# Mutating a helical minibinder against a histidine kinase

The target is a protein annotated as a histidine kinase from unclassified Opitutaceae, possibly just one domain of it. Its binding site is largely helical, bordered by loops.

Target sequence: MQPISVLIVDDHQLMLEGIASLLLSTPDIRLVARAQNARDALELIKTHRPDVVVADLSMPGVSGLDLIQQIKGLGLPSRVVMLTMHRTRLTVHEAFSVGAEAFVLKSDAFEDLIDIIRRVHAGESKLTSKGLPPFEASIASTLSPREKDVLEGIAAGLSNKEISRRLAISSKTVETHRSRIMQKLNVTKATELVREAMRAGLGNFDTTPPFTVNPPPDEQKRG

Starting binder, 64 residues: MRVEDLSDRELRRLLRRVYKKALRLYQRQRKNGGASRRSRRLIRRYRRLFRAYGRELARRFRRR

A model of the two together, with the target as the first chain:
């Protein structure tokens, strides 16, 4: 039985060694290389052709997302598991939109990472660790009931005043919900919020399928 | 106690403990804007523990 070949990438040396020690303690996994930045990682990926790449999302300079885009853009067969410090579902959607197969919180890694590597190697995708919501959960399903109501009003083209009247809440409360929705969707502009709501098909007061949290590629260049 | 004397289960438990401490240290450094002399000593200690426990488990698996 051949072990699963794995390459790990993380700019923080202590975390890199922690993940390495977990992988080395696992008999069906072979750690073939480690890198502290995306450029070195890409060269090692080309050389070693690992079955799975485990990459930190938040690397300075060239991000983990950029690395995924390069792996997939070059047609390299390696499957990708992303690691992150932060519980944000919007970052999860961003990673999957560029082609990652799984997303794991660093706090979940000792319990979940090995199983997720095995499942990704076996062909599964869109996996998340225990501390993250499942991918198939729509953005609407993770919003509070009031946040869903506000987002549906936005998708229907209602102003804040109209939403305030419809829901019998203050305009300040509407703005609070909008801010929370924008944070959850990882959007910074009101026009992006409207676009995301409409792409999700909200406005019918039902659960909508998930939609990408990343706008068109030219917005990804803003950094 | 020597690393060779620990069971696989004990080694994995210790690795998990060191990993959680390392993660908390990393999070604290991000909030405080850098590493202190004390935190650098802890980083070296945790790195040594990762190597000791991880290499011992890897050694045991290579002999199977």
């Amino acid at each position: 039985m051949q072990p699963i070949s794995v390459l790990i990438v993380d700019d923080h040396q202590l975390m890199l060694e922690g993940i390495a020690s977990l992988l080395l303690s696992t008999p069906d996994i072979r750690l073939v290389a480690r890198a502290q930045n995306a450029r070195d990682a890409l060269e090692l990926i080309k050389t070693h052709r690992p079955d799975v790449v485990v990459a930190d999302l938040s690397m300075p300079g060239v991000s983990g997302l950029d690395l995924i885009q390069q792996i997939k853009g070059l047609g390299l067969p390696s499957r990708v598991v992303m690691l992150t410090m932060h519980r944000t579902r919007l970052t999860v959607h961003e990673a999957f939109s560029v082609g990652a197969e799984a997303f794991v919180l660093k706090s979940d890694a000792f319990e979940d990472l090995i199983d997720i590597i095995r499942r990704v190697h076996a062909g599964e995708s869109k996996l998340t660790s225990k501390g993250l919501p499942p991918f198939e959960a729509s953005i609407a399903s993770t919003l509070s009931p009031r946040e869903k109501d506000v987002l549906e009003g936005i998708a229907a083209g209602l102003s804040n005043k109209e939403i305030s009247r419809r829901l019998a809440i203050s305009s300040k409360t509407v703005e609070t919900h909008r801010s929370r929705i924008m944070q959850k969707l990882n959007v910074t502009k009101a026009t992006e919020l409207v676009r995301e709501a409409m792409r999700a098909g909200l406005g019918n007061f039902d659960t909508t399928p998930p939609f990408t949290v990343n706008p068109p590629p030219d917005e990804q260049k803003r950094g | 106690m020597r690393v060779e004397d620990l069971s696989d289960r004990e080694l994995r438990r210790l690795l998990r403990r060191v990993y959680k401490k390392a993660l908390r240290l990393y999070q604290r450094q991000r909030k405080n804007g850098g590493a202190s002399r004390r935190s650098r000593r802890l980083i070296r200690r945790y790195r040594r523990l990762f190597r000791a426990y991880g290499r011992e488990l890897a050694r045991r698996f290579r002999r199977r």

Every structure and every verdict on binding here comes from computation, not experiment.

The binder presents two helices, with positions 12 to 30 on the first and 43 to 61 on the second. Each design mutates the baseline, the best so far. Mutated residues are always the binder's, and the residues they contact are the target's.

## Design 1: Ala22 to Leu, Tyr26 to Phe, Tyr46 to His

Problem. Ala22 and Tyr46 touch target Leu14, while Tyr26 lies against His12, Met15 and Met85. What do these mutations do?

Solution. Predicted binding is far weaker, with no reliable placement of the binder. Leucine may crowd Leu14, but no mutation is isolated.

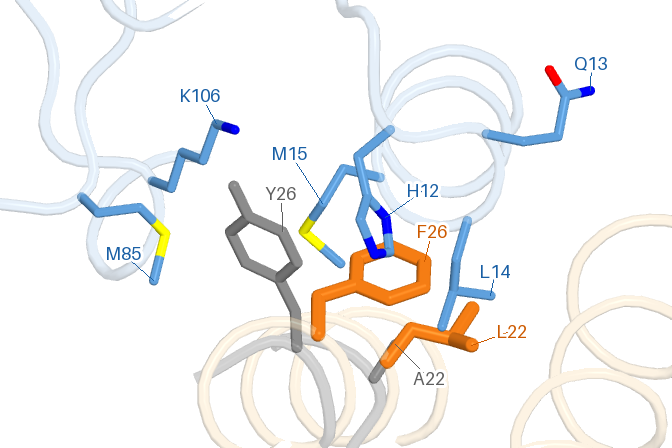
Tyr26 to Phe and Ala22 to Leu, overlaid on the baseline pose near Leu14 and Met15, with old side chains gray, new ones orange and target residues blue. Only one of the repeated predictions is pictured each time, with dashes for its possible hydrogen bonds; the description keeps to bonds found in a majority of the models.

## Design 2: Leu23 to Trp, Ile43 to Tyr, Phe61 to Met

Problem. Leu23 contacts target Met15, Met85, Lys106 and Ser107; Ile43 meets Leu14; Phe61 covers Ser25 through Pro27. How do the replacements fare?

Solution. The design is predicted to bind much worse, and its pose is uncertain. Two added aromatics may be too bulky together.

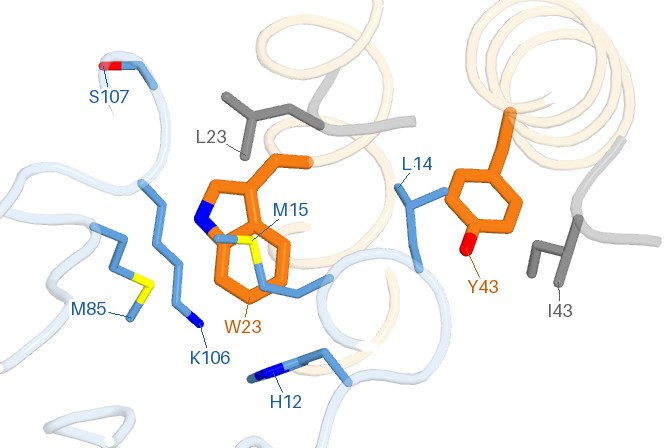
Leu23 to Trp and Ile43 to Tyr near Leu14, Met15 and Met85.

## Design 3: Arg12 to Ala, Arg47 to Gln, Phe50 to Leu

Problem. Arg12 hydrogen-bonds to target Ser25's backbone, Arg47 pairs with Glu17, and Phe50 spans Leu14, Glu17, Gly18 and Ser21. What do smaller residues bring?

Solution. Predicted binding is weaker. The hydrogen bond and salt bridge disappear, and Leu50 reaches only Glu17 and Gly18. Any of these losses could contribute.

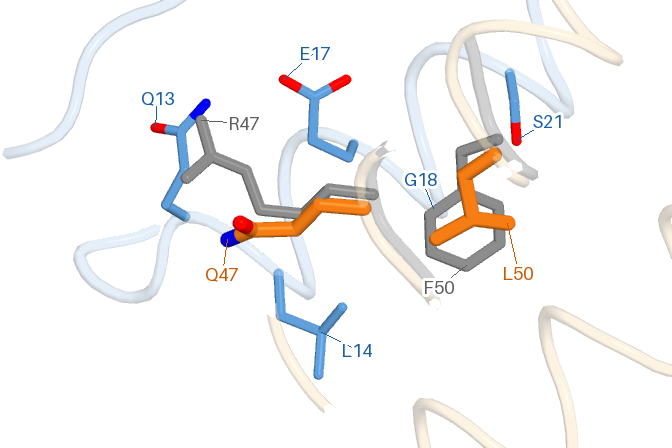
Phe50 to Leu and Arg47 to Gln near Leu14, Glu17 and Gly18.

## Design 4: Tyr26 to Val, Ile43 to Ala

Problem. Tyr26 rests on target His12, Met15 and Met85, and Ile43 on Leu14. What happens when both shrink?

Solution. Predicted binding is stronger, and this becomes the baseline. Val26 keeps those partners and adds Leu14, which Ala43 only grazes. Binder Arg30 gains salt bridges to target Asp11 and Asp56, though binder Arg47 loses its bridge to Glu17. Less bulk may let the first helix settle closer.

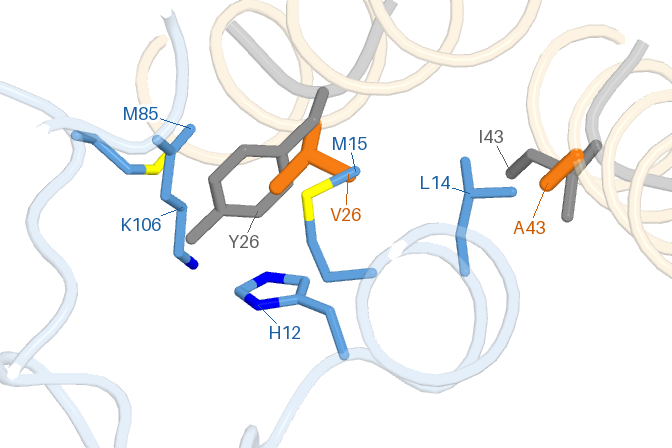
Tyr26 to Val and Ile43 to Ala near His12, Leu14 and Met15.

## Design 5: Tyr19 to Phe, Phe61 to Trp

Problem. Tyr19 lies against target Gly18 and Phe110, among others, and hydrogen-bonds to Lys106's backbone. Phe61 touches Ser25 and Pro27. Do the ring types matter?

Solution. The pair is predicted to be harmless, leaving the baseline unchanged. Phe19 loses the hydrogen bond but retains Gly18 and Phe110, while Trp61 bonds to Leu24's backbone. The effects may be small or may cancel.

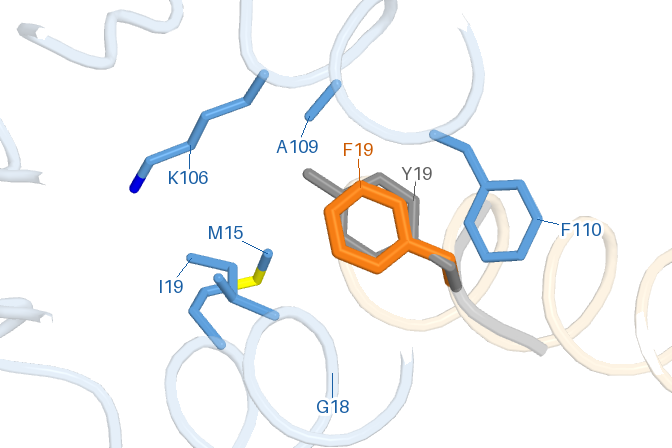
Tyr19 to Phe near Gly18, Lys106 and Phe110.

## Design 6: Leu23 to Trp, Gly54 to Asn, Leu57 to Asn

Problem. Leu23 sits among target Met15, Met85, Lys106 and Ser107. Gly54 brushes Ser21, and Leu57 touches Ser25. What changes?

Solution. Predicted binding is about level. Trp23 keeps only Met15 and Ser107, perhaps offset by hydrogen bonds from Asn54 to Ser21 and Asn57 to Leu24's backbone. Trp23 is thus tolerable in this setting.

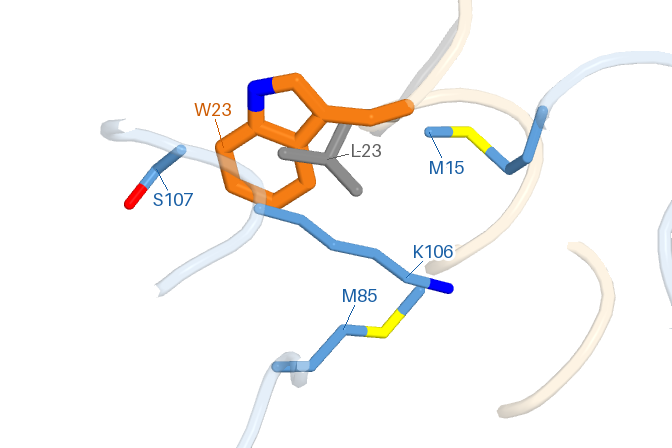
Leu23 to Trp near Met15, Met85 and Ser107.

## Design 7: Leu15 to Phe, Ala22 to Gly, Gln27 to Lys

Problem. These residues touch target Phe110, Leu14 and Met85, respectively. How does the design respond?

Solution. It is predicted to bind about equally well. Phe15 adds Ser21 and Leu22, Gly22 nearly loses Leu14, and Lys27 keeps Met85. Gains and losses may balance.

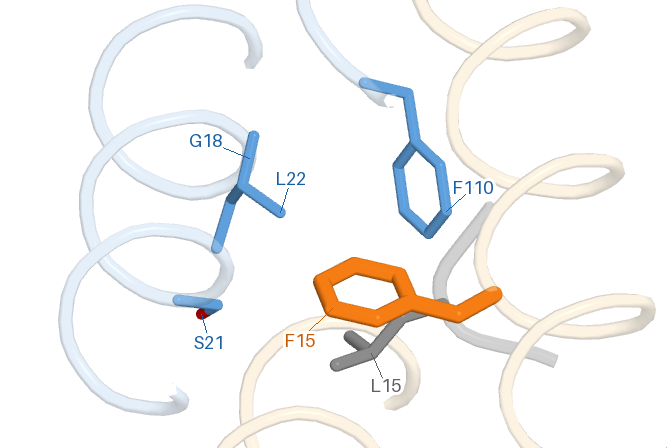
Leu15 to Phe near Ser21, Leu22 and Phe110.

## Design 8: Leu23 to Thr, Ala43 to Arg, Arg51 to Lys

Problem. Leu23 contacts target Met15, Met85, Lys106 and Ser107; Ala43 grazes Leu14; Arg51 pairs with Glu17. What is the effect?

Solution. The set is predicted to be harmful. Thr23 retains only Met85 and Lys51 loses the salt bridge, although Arg43 reaches Leu14. A hydroxyl may suit the methionine patch poorly.

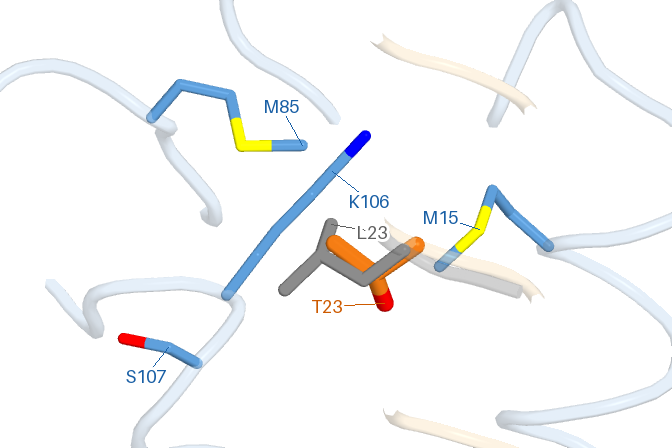
Leu23 to Thr near Met15 and Met85.

## Design 9: Leu15 to Asp, Arg16 to Trp, Ala22 to Trp

Problem. Leu15 and Arg16 flank target Phe110, Arg16 also pairs with Glu111, and Ala22 faces Leu14. What follows?

Solution. Predicted binding is much weaker, and no dependable pose emerges. Plausible causes include a carboxylate against Phe110, the lost charge pair and crowding at Leu14.

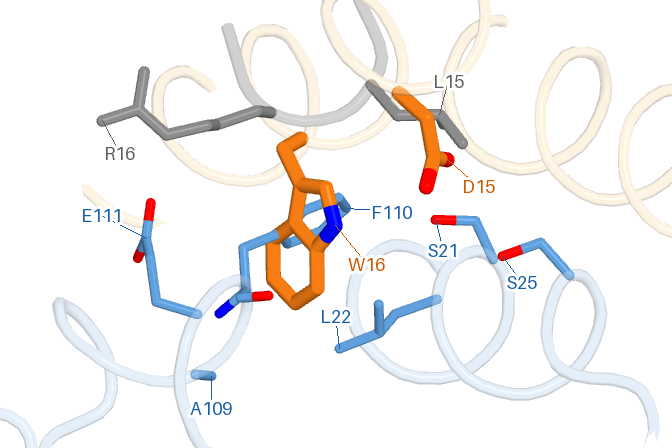
Arg16 to Trp and Leu15 to Asp, overlaid on the baseline pose near Phe110 and Glu111.

## Design 10: Tyr19 to Asn, Ala22 to Trp, Phe61 to Trp

Problem. Tyr19 stretches from target Gly18 to Phe110, Ala22 meets Leu14, and Phe61 touches Ser25 and Pro27. How does this combination do?

Solution. It is predicted to bind far worse and cannot be placed with confidence. Since design 5 tolerates Trp61, suspicion falls on the missing ring at 19 or the bulk at 22.

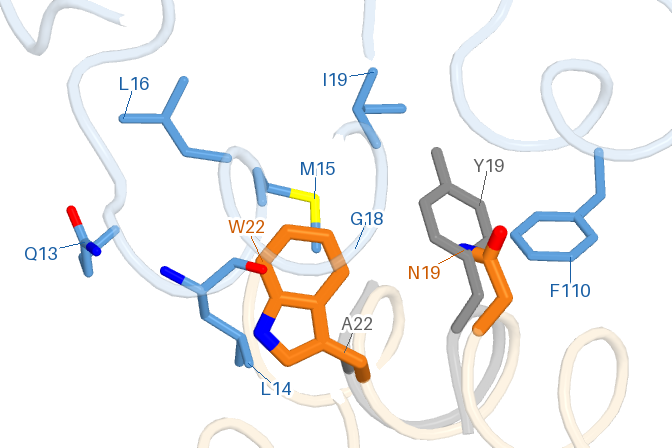
Tyr19 to Asn and Ala22 to Trp, overlaid on the baseline pose near Leu14, Gly18 and Phe110.

## Design 11: Leu15 to Phe, Arg30 to Glu

Problem. Leu15 touches target Phe110. Arg30 bridges to Asp11 and Asp56 but sits near positive Lys106. What does a charge reversal with a new ring do?

Solution. Predicted binding hardly moves. Glu30 loses both bridges but keeps His12 and Met85, and Phe15 again adds Ser21 and Leu22. The bridges may be dispensable, or offset by added packing and relieved repulsion.

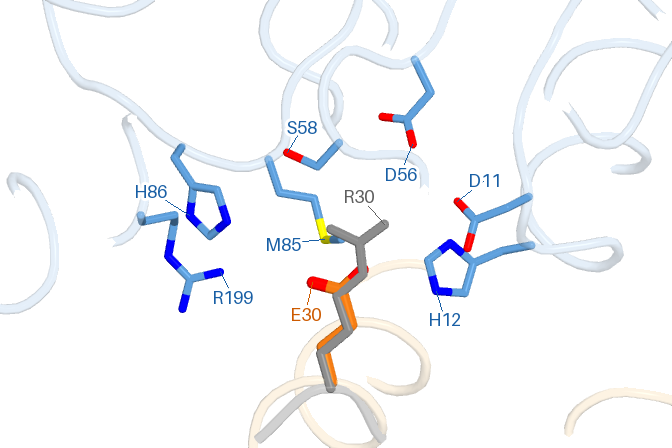
Arg30 to Glu near Asp11, His12 and Asp56.

## Design 12: Leu15 to Tyr, Phe50 to Gln

Problem. Leu15 meets target Phe110, and Phe50 covers Leu14, Glu17, Gly18 and Ser21. How do more polar residues fare?

Solution. Predicted binding is far weaker. Both form hydrogen bonds to the target's backbone, but Gln50 loses Leu14 and binder Tyr19 loses Phe110. The bonds probably fail to repay the cost of stripping water from polar groups.

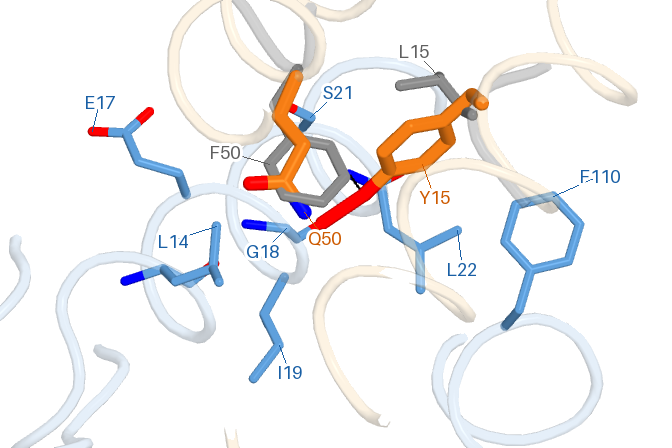
Phe50 to Gln and Leu15 to Tyr near Gly18, Ser21 and Phe110.

## Design 13: Gln27 to Ile, Ala43 to Leu, Arg51 to Gln

Problem. Gln27 touches target Met85, Ala43 skims Leu14, and Arg51 pairs with Glu17. What results?

Solution. The design is predicted to bind worse. Ile27 keeps Met85, Leu43 presses on Leu14, and Gln51 hydrogen-bonds to Glu17. Binder Arg30 loses His12 and Asp56, so renewed bulk at 43 may partly undo design 4's fit.

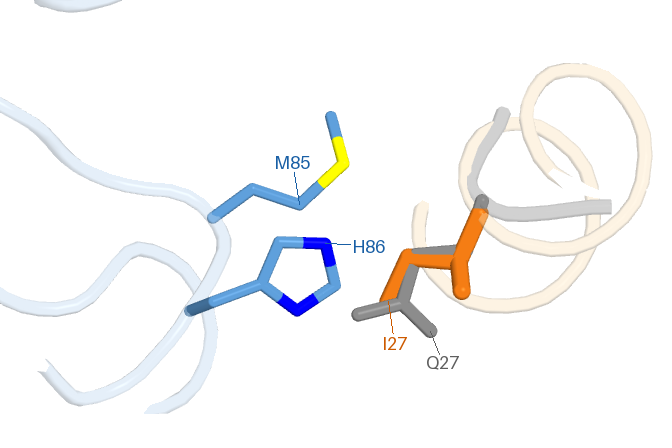
Gln27 to Ile near Met85 and His86.

## Design 14: Leu15 to Phe, Leu23 to Val, Phe50 to Met

Problem. Leu15 touches target Phe110; Leu23 meets Met15, Met85, Lys106 and Ser107; Phe50 lies over Gly18 and its neighbors. What does reshuffling nonpolar residues do?

Solution. The set is predicted to be helpful and becomes the baseline. Phe15 adds Ser21 and Leu22, Val23 keeps all four partners, and Met50 packs against Gly18 alone. Binder Lys20 now bonds to Ser107's backbone and pairs with Glu111. Valine may allow a closer approach, though the credit cannot be divided.

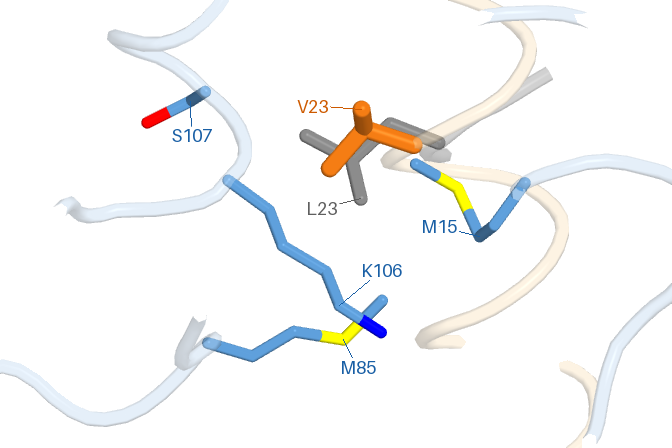
Leu23 to Val near Met15, Met85, Lys106 and Ser107.

## Design 15: Lys20 to His, Arg55 to Gly, Phe61 to Trp

Problem. Lys20 engages target Ser107 and Glu111, Arg55 brushes Leu24, and Phe61 touches Pro27. Does predicted binding shift?

Solution. It stays about the same. His20 makes only faint contacts and Gly55 no steady ones. Trp61 may compensate by covering Ser25 through Pro27 and bonding to Leu24's backbone.

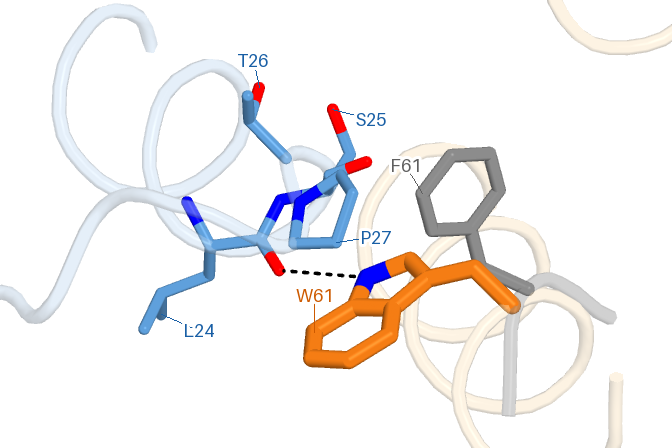
Phe61 to Trp near Leu24 through Pro27.

## Design 16: Tyr46 to Trp, Phe61 to Ile

Problem. Tyr46 only grazes target Leu14, and Phe61 rests on Pro27. What do these swaps do?

Solution. They are predicted to be harmless. Trp46 remains marginal, while Ile61 touches Ser25 and Pro27. Both positions seem peripheral.

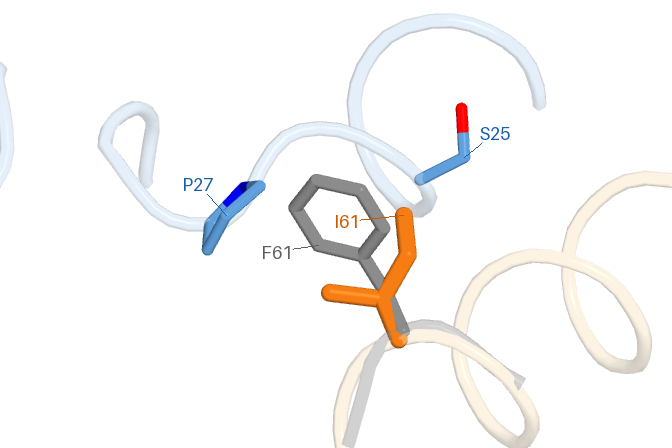
Phe61 to Ile near Ser25 and Pro27.

## Design 17: Ala22 to Asn, Val23 to Gln, Val26 to His

Problem. Together these residues cover target Leu14, Met15 and Met85. What happens with larger, polar side chains?

Solution. Predicted binding is far weaker, without a trustworthy pose. The likely cause is polar bulk against a greasy surface.

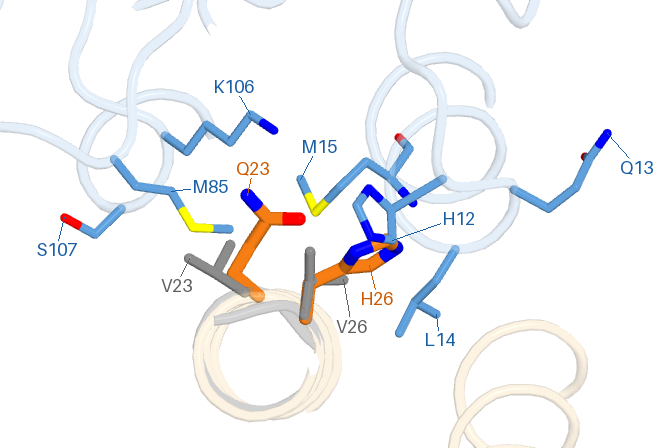
Val26 to His and Val23 to Gln, overlaid on the baseline pose near Leu14, Met15 and Met85.

## Design 18: Arg16 to Gln, Ala43 to Asp, Arg51 to Lys

Problem. Arg16 pairs with target Glu111, Arg51 pairs with Glu17, and Ala43 skims Leu14. How much do the charges matter?

Solution. Predicted binding is essentially unchanged. Both salt bridges go, but Gln16 hydrogen-bonds to Glu111, Lys51 still touches Glu17, and Asp43 meets Leu14. These bridges apparently contribute little.

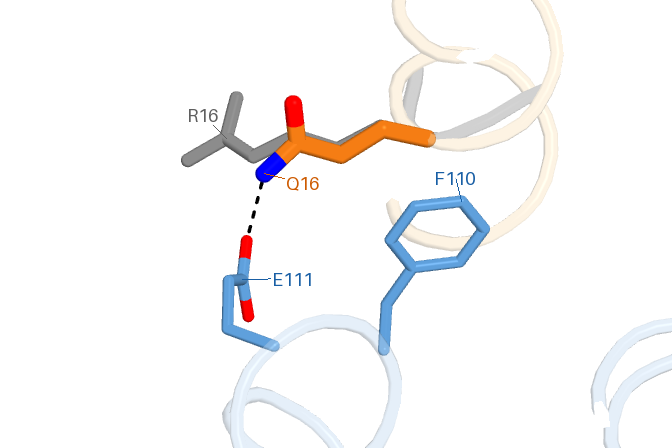
Arg16 to Gln near Phe110 and Glu111.

## The resulting binder

Design 14 is the best overall and is predicted to bind better than the start, with a confidently modelled interface. It carries Leu15 to Phe, Leu23 to Val, Tyr26 to Val, Ile43 to Ala and Phe50 to Met.

Final sequence: MRVEDLSDRELRRLFRRVYKKAVRLVQRQRKNGGASRRSRRLARRYRRLMRAYGRELARRFRRR

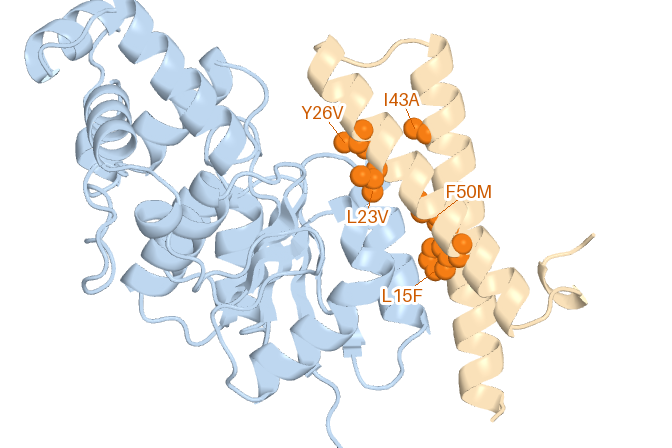
The final complex, target pale blue and binder pale orange, with side chains that differ from the start as orange spheres.

## What this target wants

Because mutations come in groups, these preferences are inferences. The predictions favor compact nonpolar residues at binder positions 22, 23 and 26, facing target Leu14, Met15 and Met85, and a small residue at 43. They also favor phenylalanine at 15 and an aromatic ring at 19, both against target Phe110, with methionine or phenylalanine at 50 over Gly18.

Salt bridges from binder positions 16, 20, 30 and 51 look individually replaceable, and positions 46 and 61 accept some variety. The predictions argue against enlarging position 22, removing the ring at 19, or placing polar groups at 15, 23, 26 and 50, even when they can form new hydrogen bonds.